# Editing an antibody Fv against a glyoxalase-like domain

The surface this antibody covers on its target, a glyoxalase-like domain from Nocardia africana, consists of a helix near the N-terminus, the loop and strand after it, and the C-terminal end of the chain. All structures and binding effects described here come from computation, and none has been measured at the bench.

Target: MQVLRTYARVYTSNLETTTAALTAATGVRVGMQFDMPNGLRLASIGQILIVAGDDTILAPYRATQATVIVDDLDQFHAALLTSGADIVREPQTVPTGRNLTARLTPEVQIEYVEWDKAQWQRINAAAPSAD

Starting design: VH: QVQLQQPGAELVQPGTSVRLSCKASGYNFTTAYMHWVKQRPGQGLEWIGEIFPLVDKTNYNEKFKTKATLTVDKSSSTAYMQLSSLTSEDSAVYYCTREDLLMNGLDYWGQGTLVTVSA VL: DIQMTQSPASLSASVGETVTITCRASGNVGIYLAWYQQKQGKSPQLLVYNADNLEDGVPSRFSGSESGTQYSLKINSLQPEDFGSYYCQHTGSQTSTFGSGTKLELK

The predicted pose of the binder on its target:
């Protein structure tokens, strides 16, 4: 049961300008980008995950503060249930693999993602560094 | 429509400098990289360097660090490359090309400027 | 710096054939590889970005793939408009490198 990476989430109505600002501030190129069927647009800059959409699209997601990439979602799901966490969104299939969202405390809400292994290896193996 | 406009040709003398222009339209000029690429007749593509107009940050191929200088004029959405100390080895087509931050690829290309260095 | 070894340098093929062009990176470049087509007398055009994503408007007979440090561009069922030169490109954090190119000619 291992955490592979944690992303800080950033919410915006303008993916282009937010991506440019973060690229300028960090020197890091986009690591991944994809569009969800519901109109969300996602892009990563290092360990920042940009979540873009209008206010209506973003509303159900704004409470989620981080995205945690894990090796085995079912093990984390079981551990979260045992700890008494509230499962806000049950395990489901998404373009990146499988995810769930849990509220660990009244103030802390985290998305957990088991990324498709082949996709994860490609993205993780040789992202351009700021070095 | 994204467009990158370049002059078609420049005839220049050895030992002089030339400044090539690339006028961009149809997108937010400050939120994409601008790259420059050299192609000698019958040869492949050679990356010269890039500039990020939002902050004027440049990166160069080491081979071109003393040959090329990249600048931008944000008010006119124009990228410039100055080539110094011209020799016959600098005779080539020079492209400007855009990298969209979300794609990691050079998705729009200018038509190229043919630089001819002759005595 | 990463070097890109592109092969073959030239290739003759007939309309309807399937061809594969390869680039081998001298180190691990992950997804940061793109493919371009250049027809004679024209500017290059993006075909594939991030190793296997097709640019909008590019026919589905084109595909990109990777295995380790080797990247391939496959063209199924060649059409007359597919003849020209092809280049791979790696985009690093501070540098970029093109492969040496492959000239695809009608047999």
């Amino acid at each position: 049961m291992q955490v592979l990476r944690t992303y800080a989430r950033v919410y915006t109505s303008n993916l282009e300008t937010t991506t440019a600002a973060l690229t300028a501030a960090t020197g890091v190129r986009v690591g991944m980008q994809f569009d969800m069927p519901n109109g969300l647009r996602l892009a990563s800059i290092g360990q920042i995950l940009i979540v873009a959409g209008d206010d209506t699209i973003l509303a159900p997601y704004r409470a989620t503060q981080a995205t945690v990439i894990v090796d085995d979602l079912d093990q984390f799901h079981a551990a979260l249930l045992t700890s008494g966490a509230d499962i806000v969104r049950e395990p489901q299939t998404v373009p990146t693999g499988r995810n769930l969202t849990a509220r660990l405390t009244p103030e802390v809400q985290i998305e957990y993602v088991e990324w498709d292994k082949a996709q994860w290896q490609r993205i993780n193996a040789a992202a351009p560094s700021a070095d | 429509q994204v467009q990158l406009q370049q002059p078609g040709a420049e005839l220049v003398q050895p030992g002089t400098s030339v400044r090539l222009s690339c006028k961009a339209s149809g997108y937010n000029f400050t939120t994409a990289y601008m790259h420059w690429v050299k192609q000698r007749p019958g040869q492949g593509l050679e990356w010269i360097g890039e500039i990020f107009p939002l902050v004027d940050k440049t990166n160069y191929n080491e081979k071109f660090k003393t040959k090329a200088t990249l600048t931008v004029d944000k008010s006119s959405s124009t990228a410039y490359m100055q080539l110094s100390s011209l020799t016959s080895e600098d005779s080539a087509v020079y492209y400007c090309t855009r990298e969209d931050l979300l794609m990691n690829g050079l998705d729009y290309w200018g038509q190229g400027t043919l630089v001819t260095v002759s005595a | 710096d990463i070097q890109m070894t592109q092969s073959p340098a030239s290739l003759s093929a007939s309309v309807g054939e399937t061809v594969t062009i390869t680039c081998r990176a001298s180190g691990n470049v992950g997804i940061y590889l793109a493919w371009y087509q250049q027809k004679q007398g024209k500017s290059p055009q993006l075909l594939v970005y991030n190793a296997d994503n097709l640019e909008d408007g590019v026919p589905s007979r084109f595909s990109g793939s990777e295995s380790g440090t080797q990247y391939s561009l496959k063209i199924n069922s060649l059409q007359p408009e597919d003849f020209g030169s092809y280049y791979c490109q790696h985009t690093g954090s501070q540098t970029s490198t093109f492969g040496s190119g492959t000239k695809l000619e009608l047999k």

Numbering runs sequentially along each chain. Binder residues are marked VH or VL, and unmarked residues are the target's.

At the start, VH covers the helix around A20, VL reaches R122 and the tail beyond it, and both chains meet at loop residue R29. Each mutant is built on and compared with the working design, the best so far.

## VL T91I

If VL T91I is applied, predicted binding goes up. This CDR-L3 position rests against R29 before and after. Isoleucine replaces a hydroxyl with more hydrocarbon, which may better suit the arginine's nonpolar stem. VH L101 also gains contact with T23. The mutant becomes the working design.

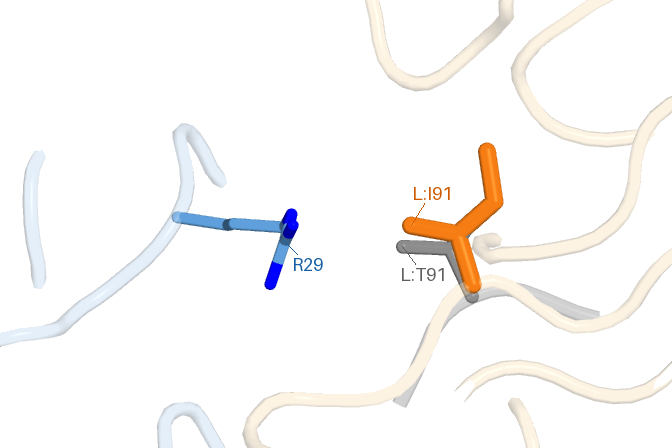
VL T91I beside R29, with the old side chain gray, the new one orange and the target blue. These views use one predicted model apiece and draw its polar contacts as dashes; only those that persist from model to model count as bonds in the text.

## VH L54G with VL G92D, S93N and Q94F

The predicted effect of these four edits is detrimental. In CDR-H2, VH G54 loses A20, as does VH F52. In CDR-L3, VL D92 keeps its backbone hydrogen bond to R29, VL N93 trades bonds with D131 for contacts with V28, R29 and P128, and VL F94 finds no lasting partner. The blame cannot be assigned from this mutant, which is set aside.

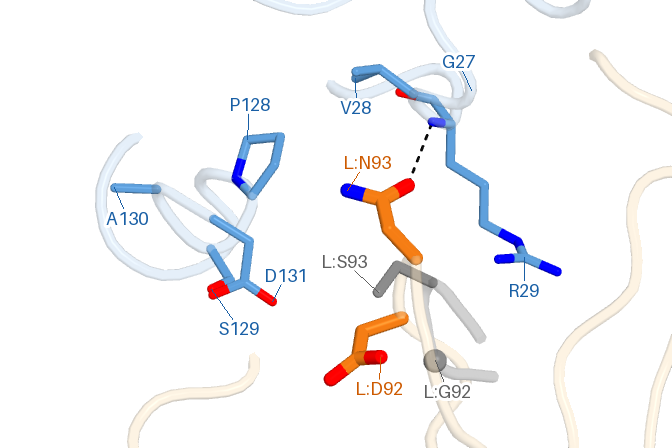
VL S93N and G92D near V28, R29, P128 and D131.

## VH L54G

Here's the takeaway for VH L54G alone: modelled binding deteriorates. Glycine has no side chain to cover A20, and VH F52 again loses that contact. The leucine probably completes a hydrophobic cover over the helix, and it stays.

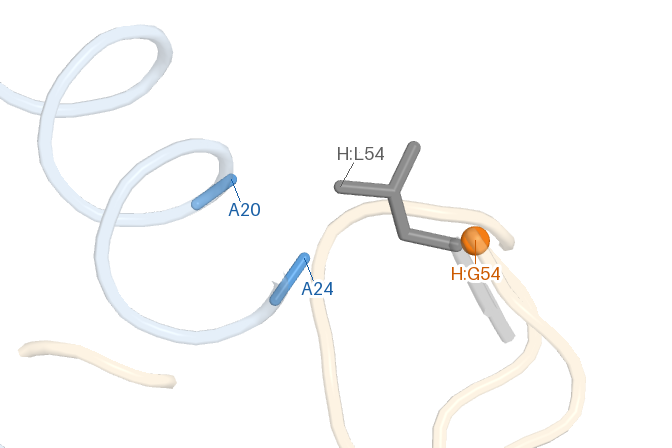
VH L54G beside A20 and A24.

## VH L101Y with VL G30F, I31K and D52T

If these edits are introduced, binding is expected to weaken sharply. Beforehand, VH L101 lies on T19, A20 and T23, VL G30 grazes R122 and A126, VL I31 touches G31 and R122, and VL D52 forms a salt bridge with R122. The mutant cannot be placed reliably, so its contacts are unknown. Crowding at the helix or added positive charge near R122 are only guesses. None of the edits is kept.

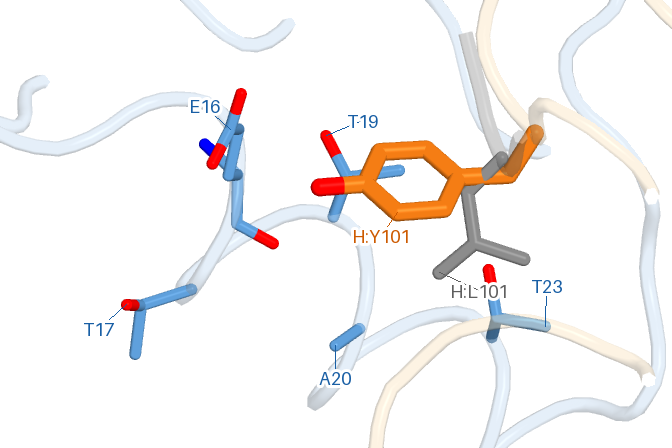
VH L101Y, laid onto the earlier design's pose, near T19, A20 and T23.

## VH N104D

With VH N104D, the mutant likely ranks below the working design. This CDR-H3 asparagine hydrogen-bonds to the backbone of V30, whereas aspartate holds no stable contact. An amide can donate a hydrogen bond and a carboxylate cannot, which may explain the loss. VL Y32 also loses its bond to V30. Asparagine stays.

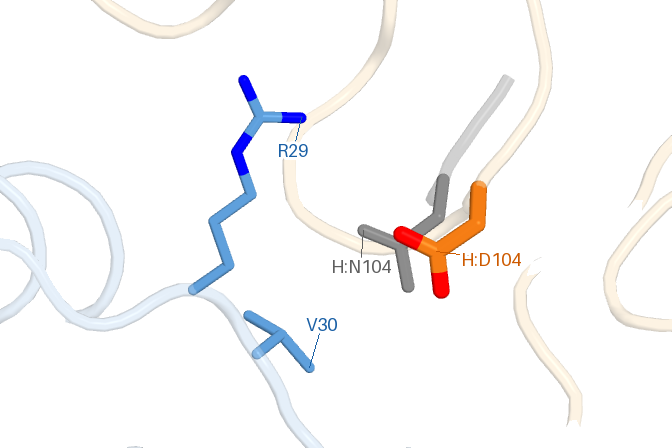
VH N104D beside R29 and V30.

## VH L101F with VL V29D, Y32T and S93Y

When these edits are introduced, the modelled complex is weaker. The binder shifts, and VH F101 meets L15 and E16 instead of T19, A20 and T23. In CDR-L1, VL D29 still only brushes A126, while VL T32 loses the tyrosine's hold on V30 and A126. VL Y93 exchanges D131 for R29, A126 and P128. The new contacts apparently fail to repay the losses, and the working design stands.

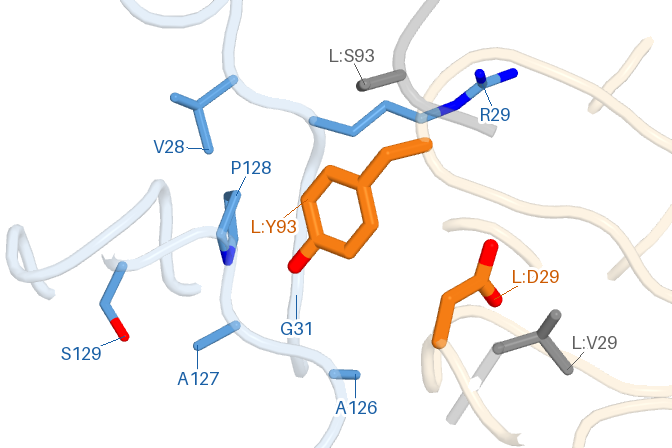
VL S93Y and V29D near R29, A126 and P128.

## VH V55L and L102I with VL D52E and Q94R

If this set is applied, computed binding goes down. The binder repositions, with VH L55 reaching T26 instead of A24. VH I102 keeps T19 and adds V30 but gives up L15, E16 and Q33. VL E52 loses the R122 salt bridge, and VL R94 remains at the fringe by D131. Even conservative edits may disturb a fit, though none is isolated here. All are dropped.

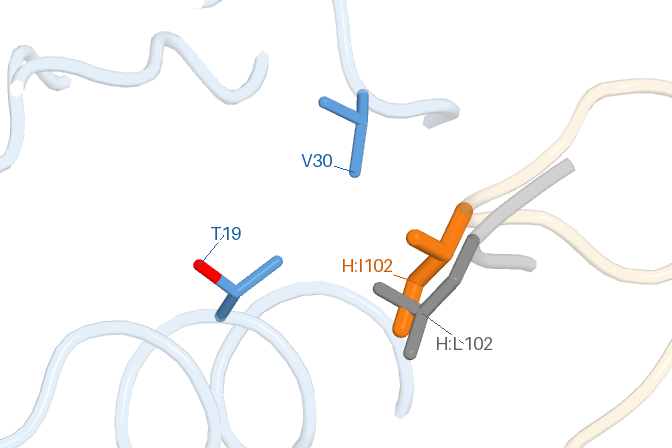
VH L102I beside T19 and V30, with the old binder laid onto the new pose.

## VH T31F

The effect of VH T31F on predicted binding is favorable. In CDR-H1, threonine reaches only A20, while phenylalanine also lies against E16 and T17. The ring probably buries more of the helix while leaving the other contacts intact. It joins the working design.

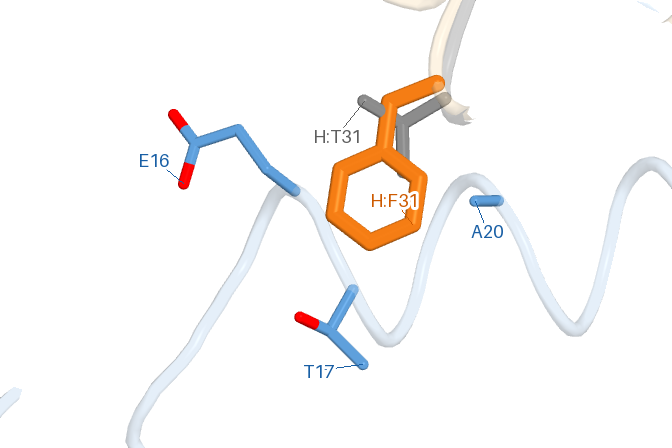
VH T31F beside E16, T17 and A20.

## VH K57R, E99N and L106V with VL S93N

The takeaway for these four edits is that predicted binding improves. In CDR-H2, VH R57 hydrogen-bonds to the backbone of T23 and A24, where lysine had no consistent contact. In CDR-H3, VH N99 replaces a salt bridge to R29 with a hydrogen bond, and VH position 106 stays off the target. VL N93 bonds to the R29 backbone and adds packing against V28. All four carry forward, with the credit belonging to the set.

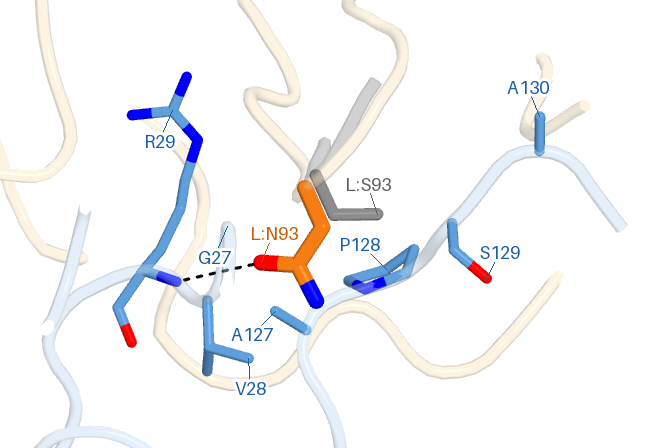
VL S93N near V28, R29 and the tail from A127 to A130.

## VH E50D, F52Y, R57Y and L101T

If these edits go in, binding is predicted to weaken greatly. VH D50 keeps the salt bridge to R29, but the binder slides. VH Y52 and VH T101 leave the helix for V30, VH Y57 touches T23 without the arginine's hydrogen bonds, and VH F31 loses its helix contacts. That displacement plausibly explains the drop, and the mutant is discarded.

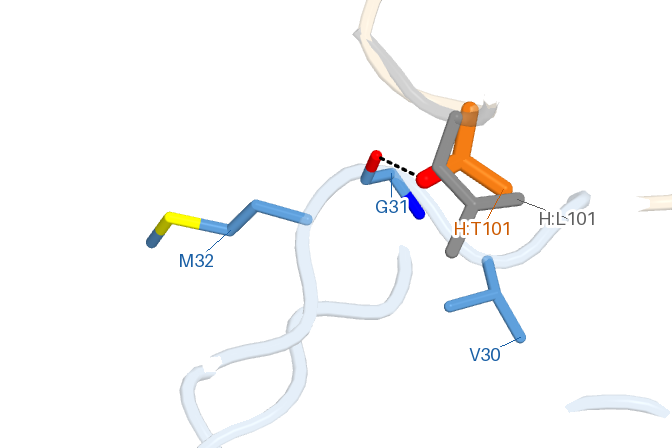
VH L101T near V30, G31 and M32, with the old binder laid onto the new pose.

## VL I91M

With VL I91M, the mutant likely ranks alongside the working design. Methionine leans on R29 as isoleucine does, suggesting that either nonpolar shape serves. Isoleucine is retained.

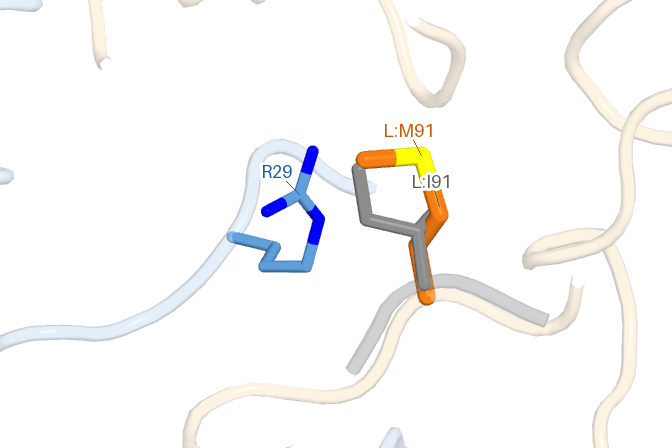
VL I91M beside R29.

## VH R57I

When VH R57I is introduced, the predicted complex is weaker. Isoleucine's side chain cannot hydrogen-bond to the backbone of T23 and A24, and it only skims A24. VH Y33 also loses contact with R29. This single edit supports a contribution from the arginine, which stays.

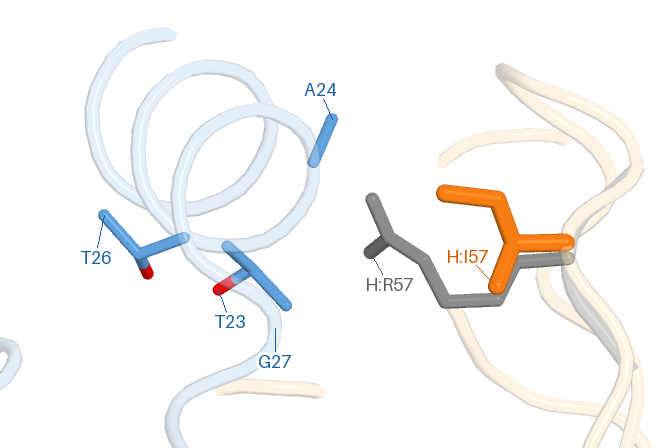
VH R57I near T23, A24, T26 and G27.

## VH L101I

If VH L101I is applied, computed binding stays flat. Both isomers cover T19, A20 and T23, consistent with their similar size and hydrophobicity. Elsewhere, new contacts may offset losses that include the salt bridge from VH E50 to R29. Leucine remains.

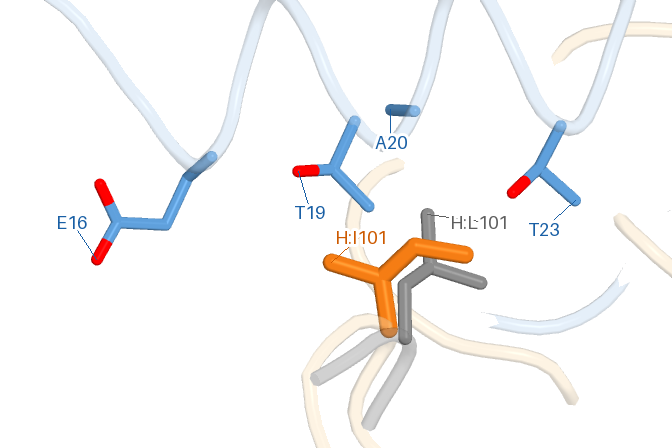
VH L101I beside E16, T19, A20 and T23.

## VH F52Y

The modelled effect of VH F52Y alone is neutral. The ring still covers T23 and A24, and a hydrogen bond to the backbone of A20 replaces packing there, while some R29 contacts elsewhere lapse. Tyrosine by itself therefore seems insufficient to explain the earlier combined mutant's large drop. Phenylalanine is kept.

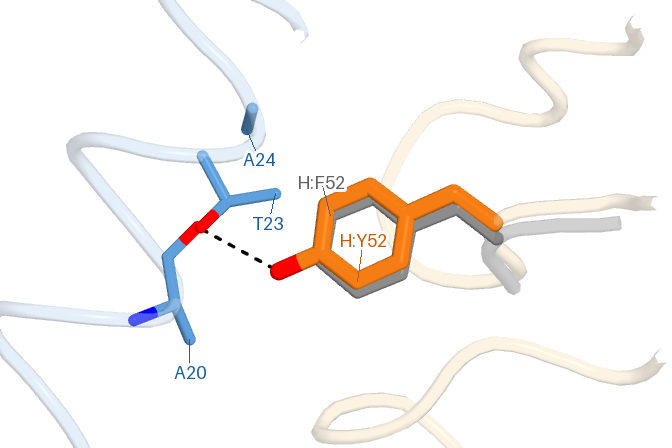
VH F52Y beside A20, T23 and A24.

## VH D100Y

Here's the takeaway for VH D100Y: expected binding holds steady. The CDR-H3 aspartate has no regular partner on the target, while tyrosine hydrogen-bonds to E16. The contacts do not explain why this brings no gain. The edit is not adopted.

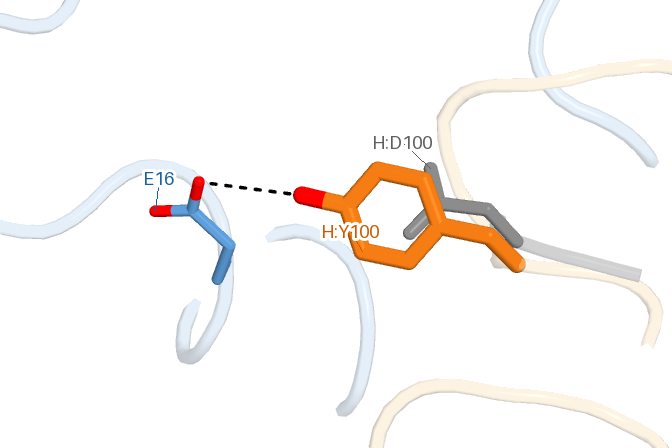
VH D100Y beside E16.

## The final design and what the target wants

The best design carries VH T31F, K57R, E99N and L106V with VL T91I and S93N. It is predicted to bind far better than the start, with a confidently modelled interface.

Final design: VH: QVQLQQPGAELVQPGTSVRLSCKASGYNFTFAYMHWVKQRPGQGLEWIGEIFPLVDRTNYNEKFKTKATLTVDKSSSTAYMQLSSLTSEDSAVYYCTRNDLLMNGVDYWGQGTLVTVSA VL: DIQMTQSPASLSASVGETVTITCRASGNVGIYLAWYQQKQGKSPQLLVYNADNLEDGVPSRFSGSESGTQYSLKINSLQPEDFGSYYCQHIGNQTSTFGSGTKLELK

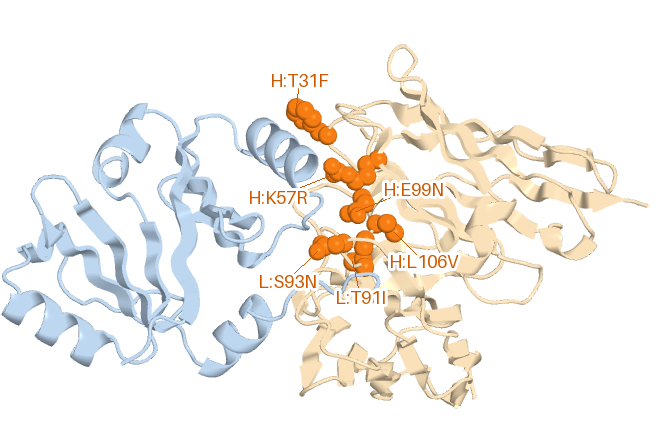
The whole final complex, with the target pale blue, the binder pale orange and side chains that differ from the start as orange spheres.

Along the helix from E16 to A24, the predictions favor broad hydrophobic coverage: phenylalanine at VH 31, an aromatic ring at VH 52, leucine at VH 54, and leucine or isoleucine at VH 101. Arginine at VH 57 adds hydrogen bonds to the backbone near the helix's end.

Around R29 and V30, they favor isoleucine or methionine at VL 91 and a hydrogen-bond donor at VH 104. Asparagines at VH 99 and VL 93 fit too, though their support comes only from a combined mutant. Evidence for retaining VL Y32 by V30 and VL D52 by R122 is likewise indirect.

The predictions argue against glycine at VH 54, aspartate at VH 104, isoleucine at VH 57, and combinations that move the binder from its seat on the helix.